Sequence changes in a nanobody designed against a DUF3126 domain-containing protein

Target, a DUF3126 domain-containing protein from Alphaproteobacteria: MTPAERAAVQAHLRRLFGNNRIAVTAPERKGGSVELKVGDEFIGTVHRDAEDGEVSYAIQIIVLSDDLEMPN

Starting nanobody: DVQLVESGGGLVQAGGSLGLSCAASGTIGFVLRYGWYRQAPGKQREMVATSLLSRFTNYADSAKGRFTISRDNAKNTVYLQMNSLKPEDTAVYYCNYLNVQSSGGLVQYWGQGTQVTVSS

The target site comprises a helix bearing L16 and F17, the following loop at G18 and N19, a mostly hydrophobic strand surface (V38, E41, I43, I59, I61), and a segment from V63 to M70 that includes the acidic D67 and E69. All structures and outcomes described here are computed predictions, and none comes from an experiment. Numbering is sequential along each chain and follows no antibody scheme. Every change is in the nanobody, and each variant is compared with the parent sequence, the best design up to that point.

Variant 1, T50L+L52Y+L53M, alters CDR2, where T50 hydrogen-bonds to the backbone of target G18, L52 rests on target F17, and L53 meets target I43 and I61. The predicted effect is strongly negative, and the parent sequence is kept. The nanobody cannot be placed reliably, so the loss of a hydroxyl at 50 and crowding at 52 are only possible causes.

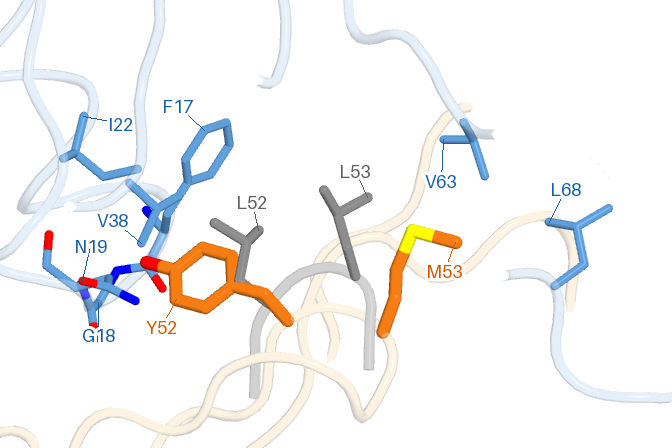
L52Y+L53M laid onto the parent pose near target F17, I22, V38 and V63, with old side chains gray, new ones orange and target residues blue. Throughout, dashed lines are the polar contacts of just the one model drawn; the text goes by what most predictions agree on, which may be fewer bonds.

Variant 2 is R33L+R55K+L106F. In CDR1, R33 touches target F17 and hydrogen-bonds to the backbone of target L16. R55 forms salt bridges with target E41 and D67, while L106 in CDR3 grazes target L16. The combination is predicted to improve binding and becomes the parent sequence. L33 still touches target F17, K55 keeps both salt bridges, and T50 gains a hydrogen bond to the target F17 backbone. F106 lies against target L16 and F17, suggesting that fuller coverage of this hydrophobic pair outweighs the lost arginine hydrogen bond.

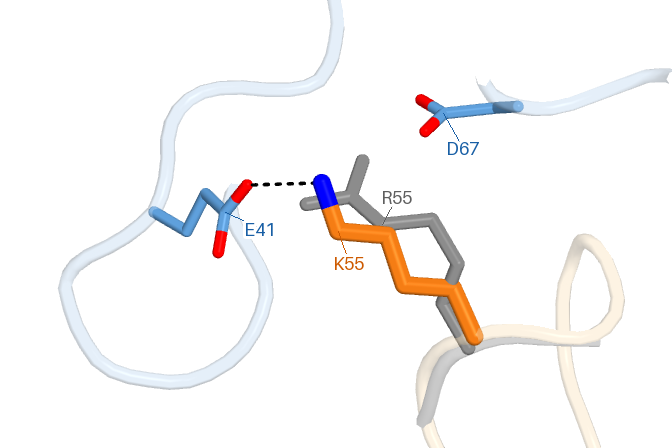
R55K with target E41 and D67.

Variant 3, L33M+L98V, changes two leucines that contact target F17, with L98 in CDR3 also reaching target L16. It outperforms the parent sequence in silico and is carried forward. M33 and V98 keep the same partners, and T50 loses its bond to the target F17 backbone. The contacts do not explain the gain, although a flexible methionine and a compact valine may fit more easily around the target helix.

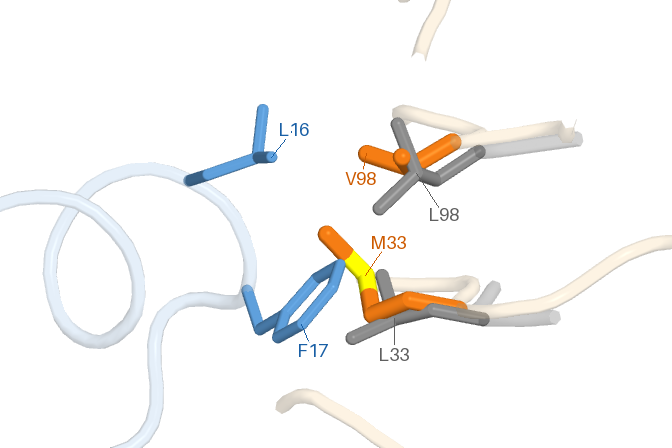
L33M+L98V with target L16 and F17.

In variant 4, V98L+Q108H, both original CDR3 residues touch target L16, and V98 also touches target F17. The modelled interaction gets weaker, and neither change is kept. L98 has the same partners and H108 adds a hydrogen bond to the target L16 backbone. However, F106 loses target I59, and N58 trades its bond to target G18 for one to target N20. Added bulk near the helix may shift the wider interface.

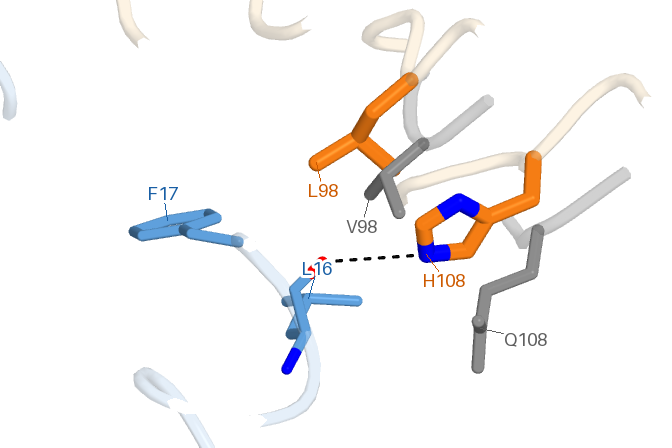
V98L+Q108H with target L16 and F17.

Variant 5, T50G+Q108N, replaces the threonine bonded to the target G18 backbone and the glutamine resting on target L16. It is predicted to be strongly deleterious and is dropped. G50 makes no persistent contact, N108 scarcely reaches target L16, and L32 loses target I61. Both shorter residues probably leave the end of the target helix less well supported.

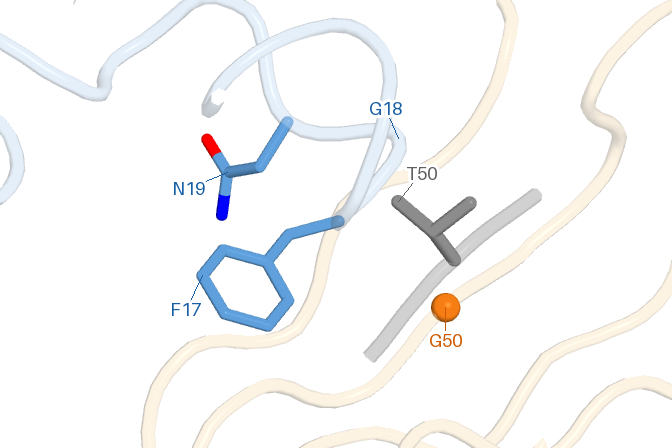
T50G with target F17, G18 and N19.

Variant 6 is M33W+L52Y+L53W. In the parent sequence, M33 contacts target F17, L52 contacts target F17 and I22, and L53 contacts target I61. The changes are predicted to impair binding severely and are not retained. No dependable complex emerges, perhaps because three large aromatic side chains exceed the available space.

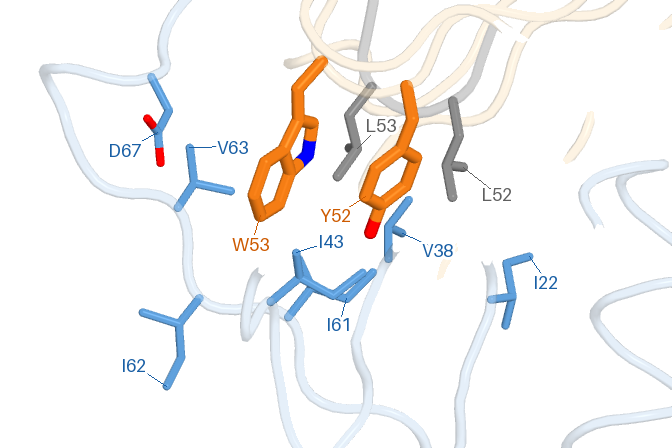
L52Y+L53W with target I22, V38, I43, I61 and V63.

Variant 7, L53Y+S54G, changes a leucine that touches target I61 and a serine that has no consistent partner in this parent. The predicted effect is positive, and the variant becomes the parent sequence. Y53 lies against target V63 and G54 brushes target E69. Elsewhere, nanobody Y34 now meets target E69 and hydrogen-bonds to it, and K55 settles against target D67. The ring and its flexible glycine neighbour may together seat the nanobody better along this acidic segment.

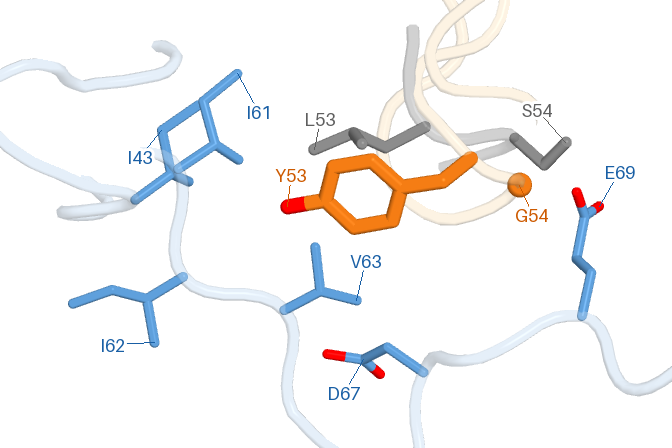
L53Y+S54G with target I61, V63, D67 and E69.

Variant 8, Y53L+K55R+F106L, restores three starting residues. Y53 contacts target V63, K55 pairs with target E41 and D67, and F106 covers target L16, F17 and I59. The modelled interaction gets much weaker, so the parent sequence stands. L53 returns to target I61, R55 pairs only with target E41, L106 misses target I59, and Y34 sits less closely against target E69. These losses apparently outweigh new contacts from L52 to target I22 and from the T57 backbone to target R21.

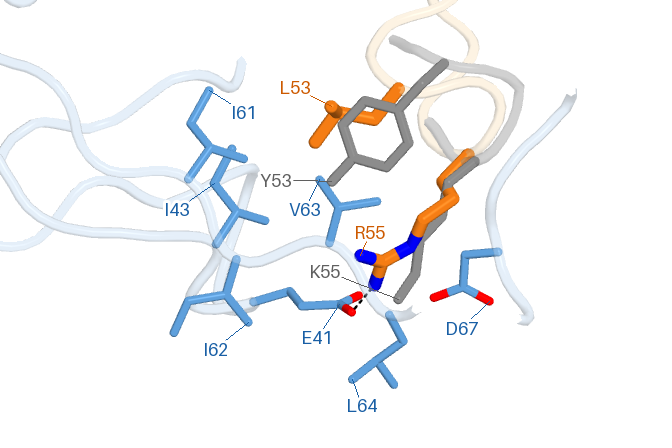
Y53L+K55R with target E41, I61, V63 and D67.

Variant 9, Y53L+V98L, replaces the tyrosine on target V63 and the valine on target L16 and F17. It underperforms in silico and is set aside. L53 meets target I43 and I61, L98 keeps the valine's partners, and N73 gains a hydrogen bond to target E69. Meanwhile, F30 loses target L68 and Y34 loses target E69, so a looser hold on that loop may contribute.

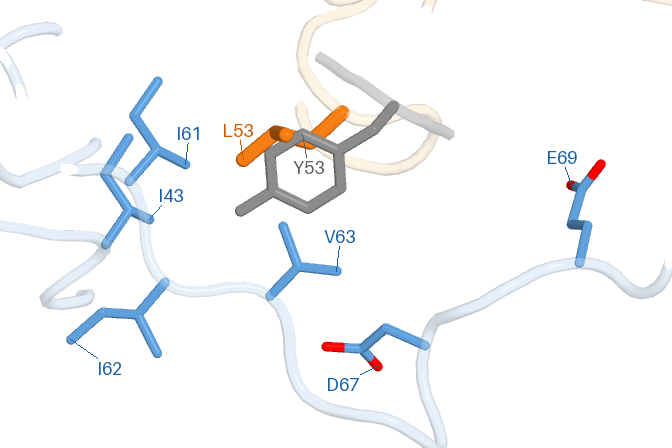
Y53L with target I43, I61, V63 and E69.

In variant 10, M33F+Y53R, the original side chains contact target F17 and V63, respectively. The pair is predicted to be highly deleterious and is discarded. The binding geometry is uncertain. A rigid ring may fit poorly at 33, and arginine at 53 would bring a charge to a largely hydrophobic patch, despite the acidic residues nearby.

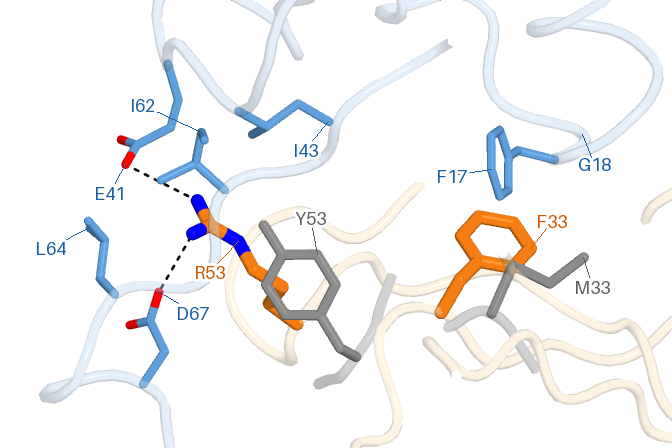
M33F+Y53R with target F17, E41, I43 and D67.

Variant 11 is G54S+F56Y+V98L. G54 lightly touches target E69, F56 sits on target V38, E41 and I43, and V98 meets target L16 and F17. The predicted effect is large and negative, leaving the parent sequence unchanged. S54 hydrogen-bonds to target E69, Y56 adds a hydrogen bond to target E41, and L98 keeps the same partners. Yet F30 again loses target L68 and Y34 loses target E69. The new bonds may not repay those losses and the cost of removing water from polar groups.

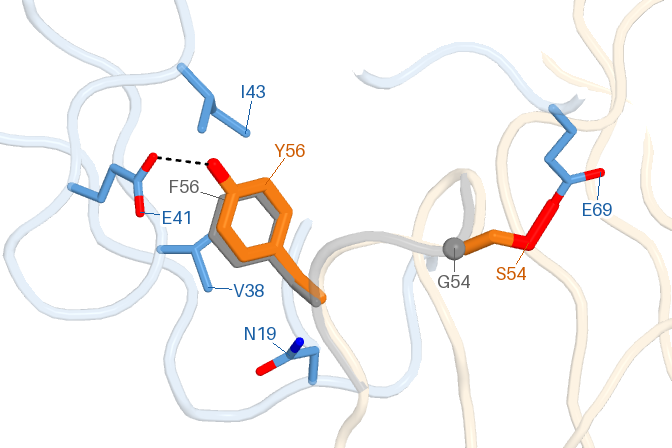
G54S+F56Y with target V38, E41, I43 and E69.

Variant 12, F30W+L32E+F106V, alters three hydrophobic contacts: F30 with target V63 and L68, L32 with target F17 and I61, and F106 with target L16, F17 and I59. It underperforms by a wide margin in silico and is not kept. Its orientation on the target is unresolved. Burying a glutamate between nonpolar residues is a plausible penalty, but cannot be separated from the two changes in size.

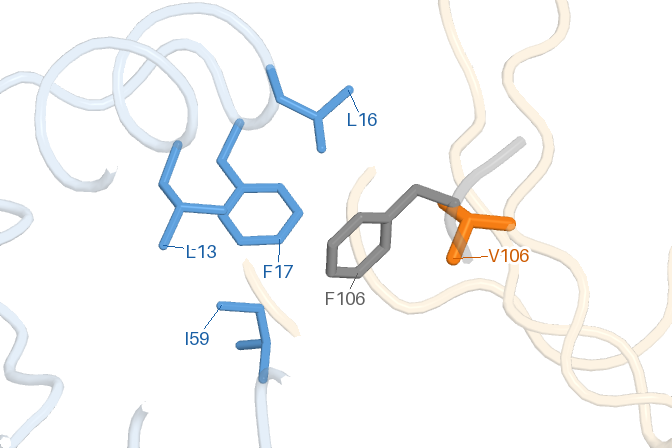
F106V laid onto the parent pose near target L13, L16, F17 and I59.

Variant 13 is K55L+F56S+N58L. K55 bridges target E41 and D67, F56 covers target V38, E41 and I43, and N58 bonds to the target G18 backbone while touching target N19. This set is predicted to impair binding greatly and is dropped. No trustworthy arrangement is found, plausibly because a complementary charge, an aromatic surface and a hydrogen-bonding amide disappear together.

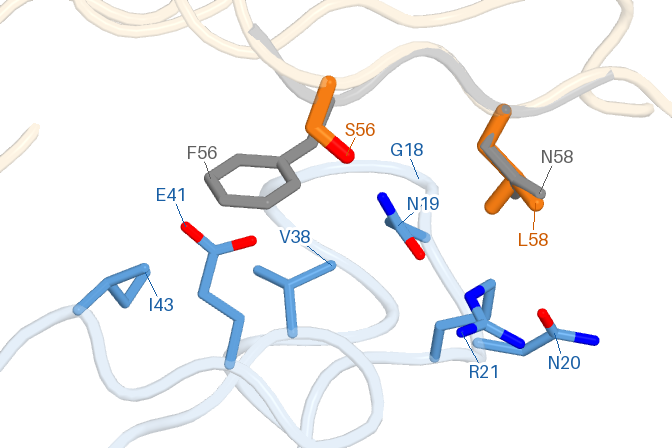
F56S+N58L laid onto the parent pose near target G18, N19, V38, E41 and I43.

Variant 14, Y53R+F56L, exchanges the CDR2 rings that contact target V63 and the target patch of V38, E41 and I43. The modelled interaction becomes far weaker, and the parent sequence is retained. New contacts cannot be assigned with confidence. Arginine at 53 is shared with variant 10 and is therefore suspect, though reduced coverage at 56 could also matter.

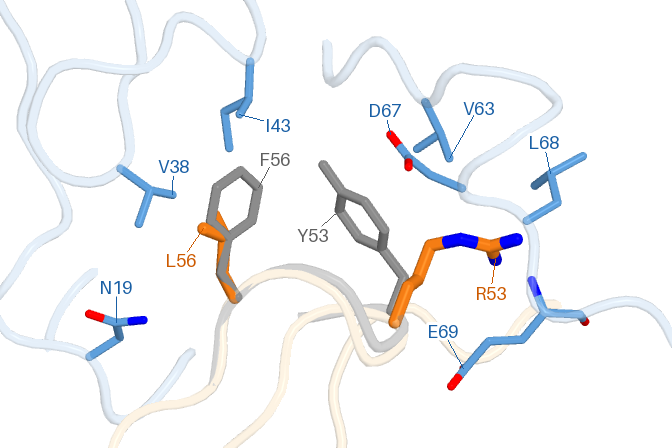
Y53R+F56L laid onto the parent pose near target V38, I43, V63 and D67.

Variant 15, T50N+Y53F+N58H, changes both residues bonded to the target G18 backbone, along with the tyrosine on target V63. It is predicted to be strongly deleterious and is not adopted. N50 bonds to the backbone of target F17 and G18, and F53 moves onto target F17, V38, I43 and I61. H58 touches target N19 without the bond to target G18, while framework M47 loses its contact with that glycine. Despite the added contacts, the fit around the target loop may be disturbed.

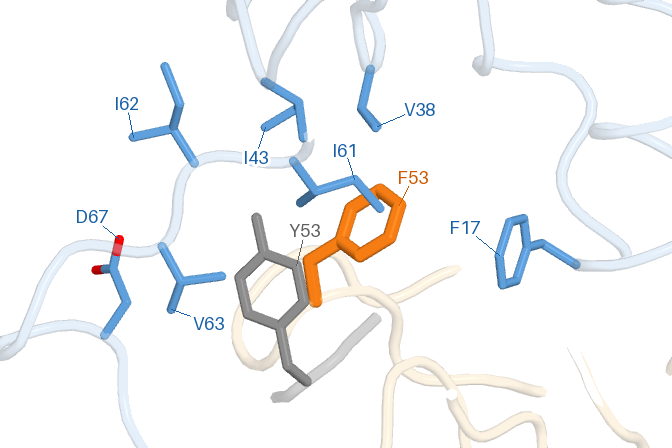
Y53F with target F17, V38, I43, I61 and V63.

Variant 16 is F30I+T50I+G54R. F30 rests on target V63 and L68, T50 bonds to target G18, and G54 skims target E69. The predicted effect is sharply negative, and the changes are discarded. With no well-defined complex, the cause is uncertain. Isoleucine at 50 cannot make the threonine's hydrogen bond, and arginine at 54 may hinder a loop shape that glycine allows.

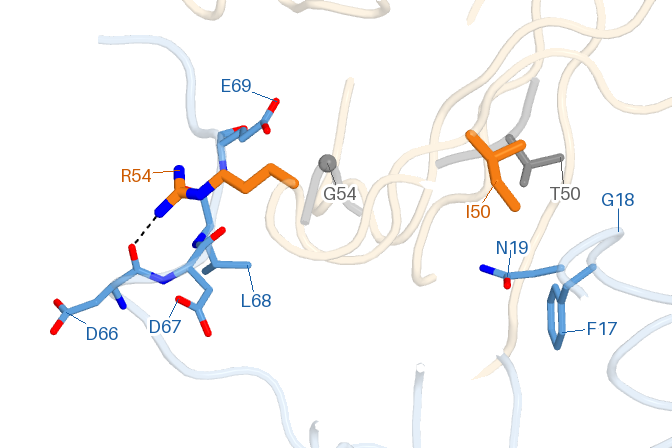
T50I+G54R with target F17, G18, D67 and E69.

Variant 17, V31R+F106V, changes a CDR1 valine with no lasting target contact and the ring covering target L16, F17 and I59. It greatly underperforms the parent sequence in silico and is dropped. R31 forms a salt bridge with target E69, but Y34 loses its hydrogen bond to that residue, and V106 only grazes target L16. The new charge pair probably cannot offset the lost bond and hydrophobic coverage.

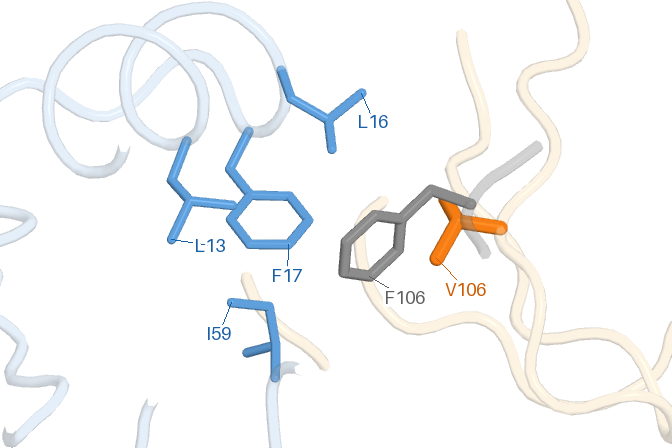
F106V with target L13, L16, F17 and I59.

Variant 18, F30A+Y53L, replaces two rings that touch target V63, with F30 also reaching target L68. It is predicted to impair binding, and the parent sequence is kept. A30 has no stable partner, L53 moves to target I61, and L52 gains target I22. Y34 loses its contacts with target E69, which diminish in every variant carrying Y53L, suggesting that the residue at 53 helps position its surroundings.

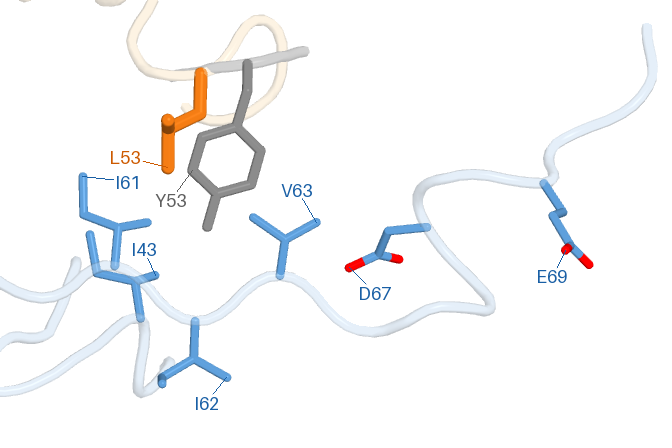
Y53L with target I43, I61, V63, D67 and E69.

The best design overall is variant 7, which carries R33M+L53Y+S54G+R55K+L98V+L106F relative to the start. It far outperforms the starting nanobody in silico, and its interface is predicted with confidence.

Final nanobody: DVQLVESGGGLVQAGGSLGLSCAASGTIGFVLMYGWYRQAPGKQREMVATSLYGKFTNYADSAKGRFTISRDNAKNTVYLQMNSLKPEDTAVYYCNYVNVQSSGGFVQYWGQGTQVTVSS

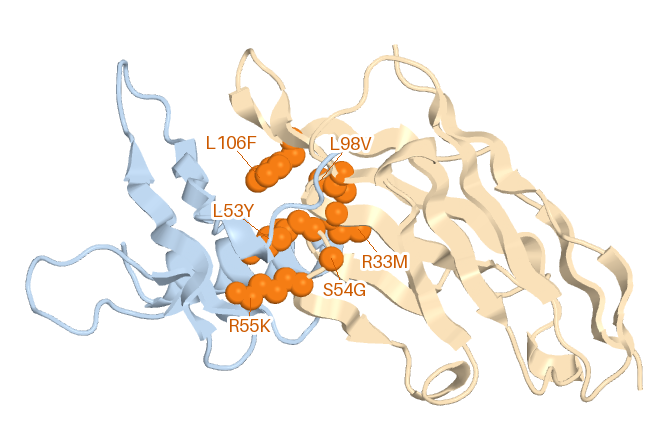
The whole final complex, with the target pale blue, the nanobody pale orange and side chains that differ from the start as orange spheres.

No change is tested alone, so preferences at individual positions remain inferences. The predictions favor hydrophobic coverage of target L16 and F17 by nanobody L32, M33, L52, V98 and F106, with a flexible side chain at 33, a compact one at 98 and an aromatic ring at 106. At the target G18 backbone, they favor the small hydrogen-bonding side chains of nanobody T50 and N58. Along the target strands and acidic segment, they favor F56 on target V38 and I43, K55 between target E41 and D67, the rings of F30 and Y53 at target V63, and glycine at 54, in an arrangement that lets Y34 reach target E69.

The predictions disfavor combinations that replace T50 or N58, shrink the rings at 30, 56 or 106, return leucine to 53 or 98, put an aromatic residue at 33 or 52, or introduce charge at 32 or 53. They also favor preserving this network over gaining an extra hydrogen bond or salt bridge at its expense.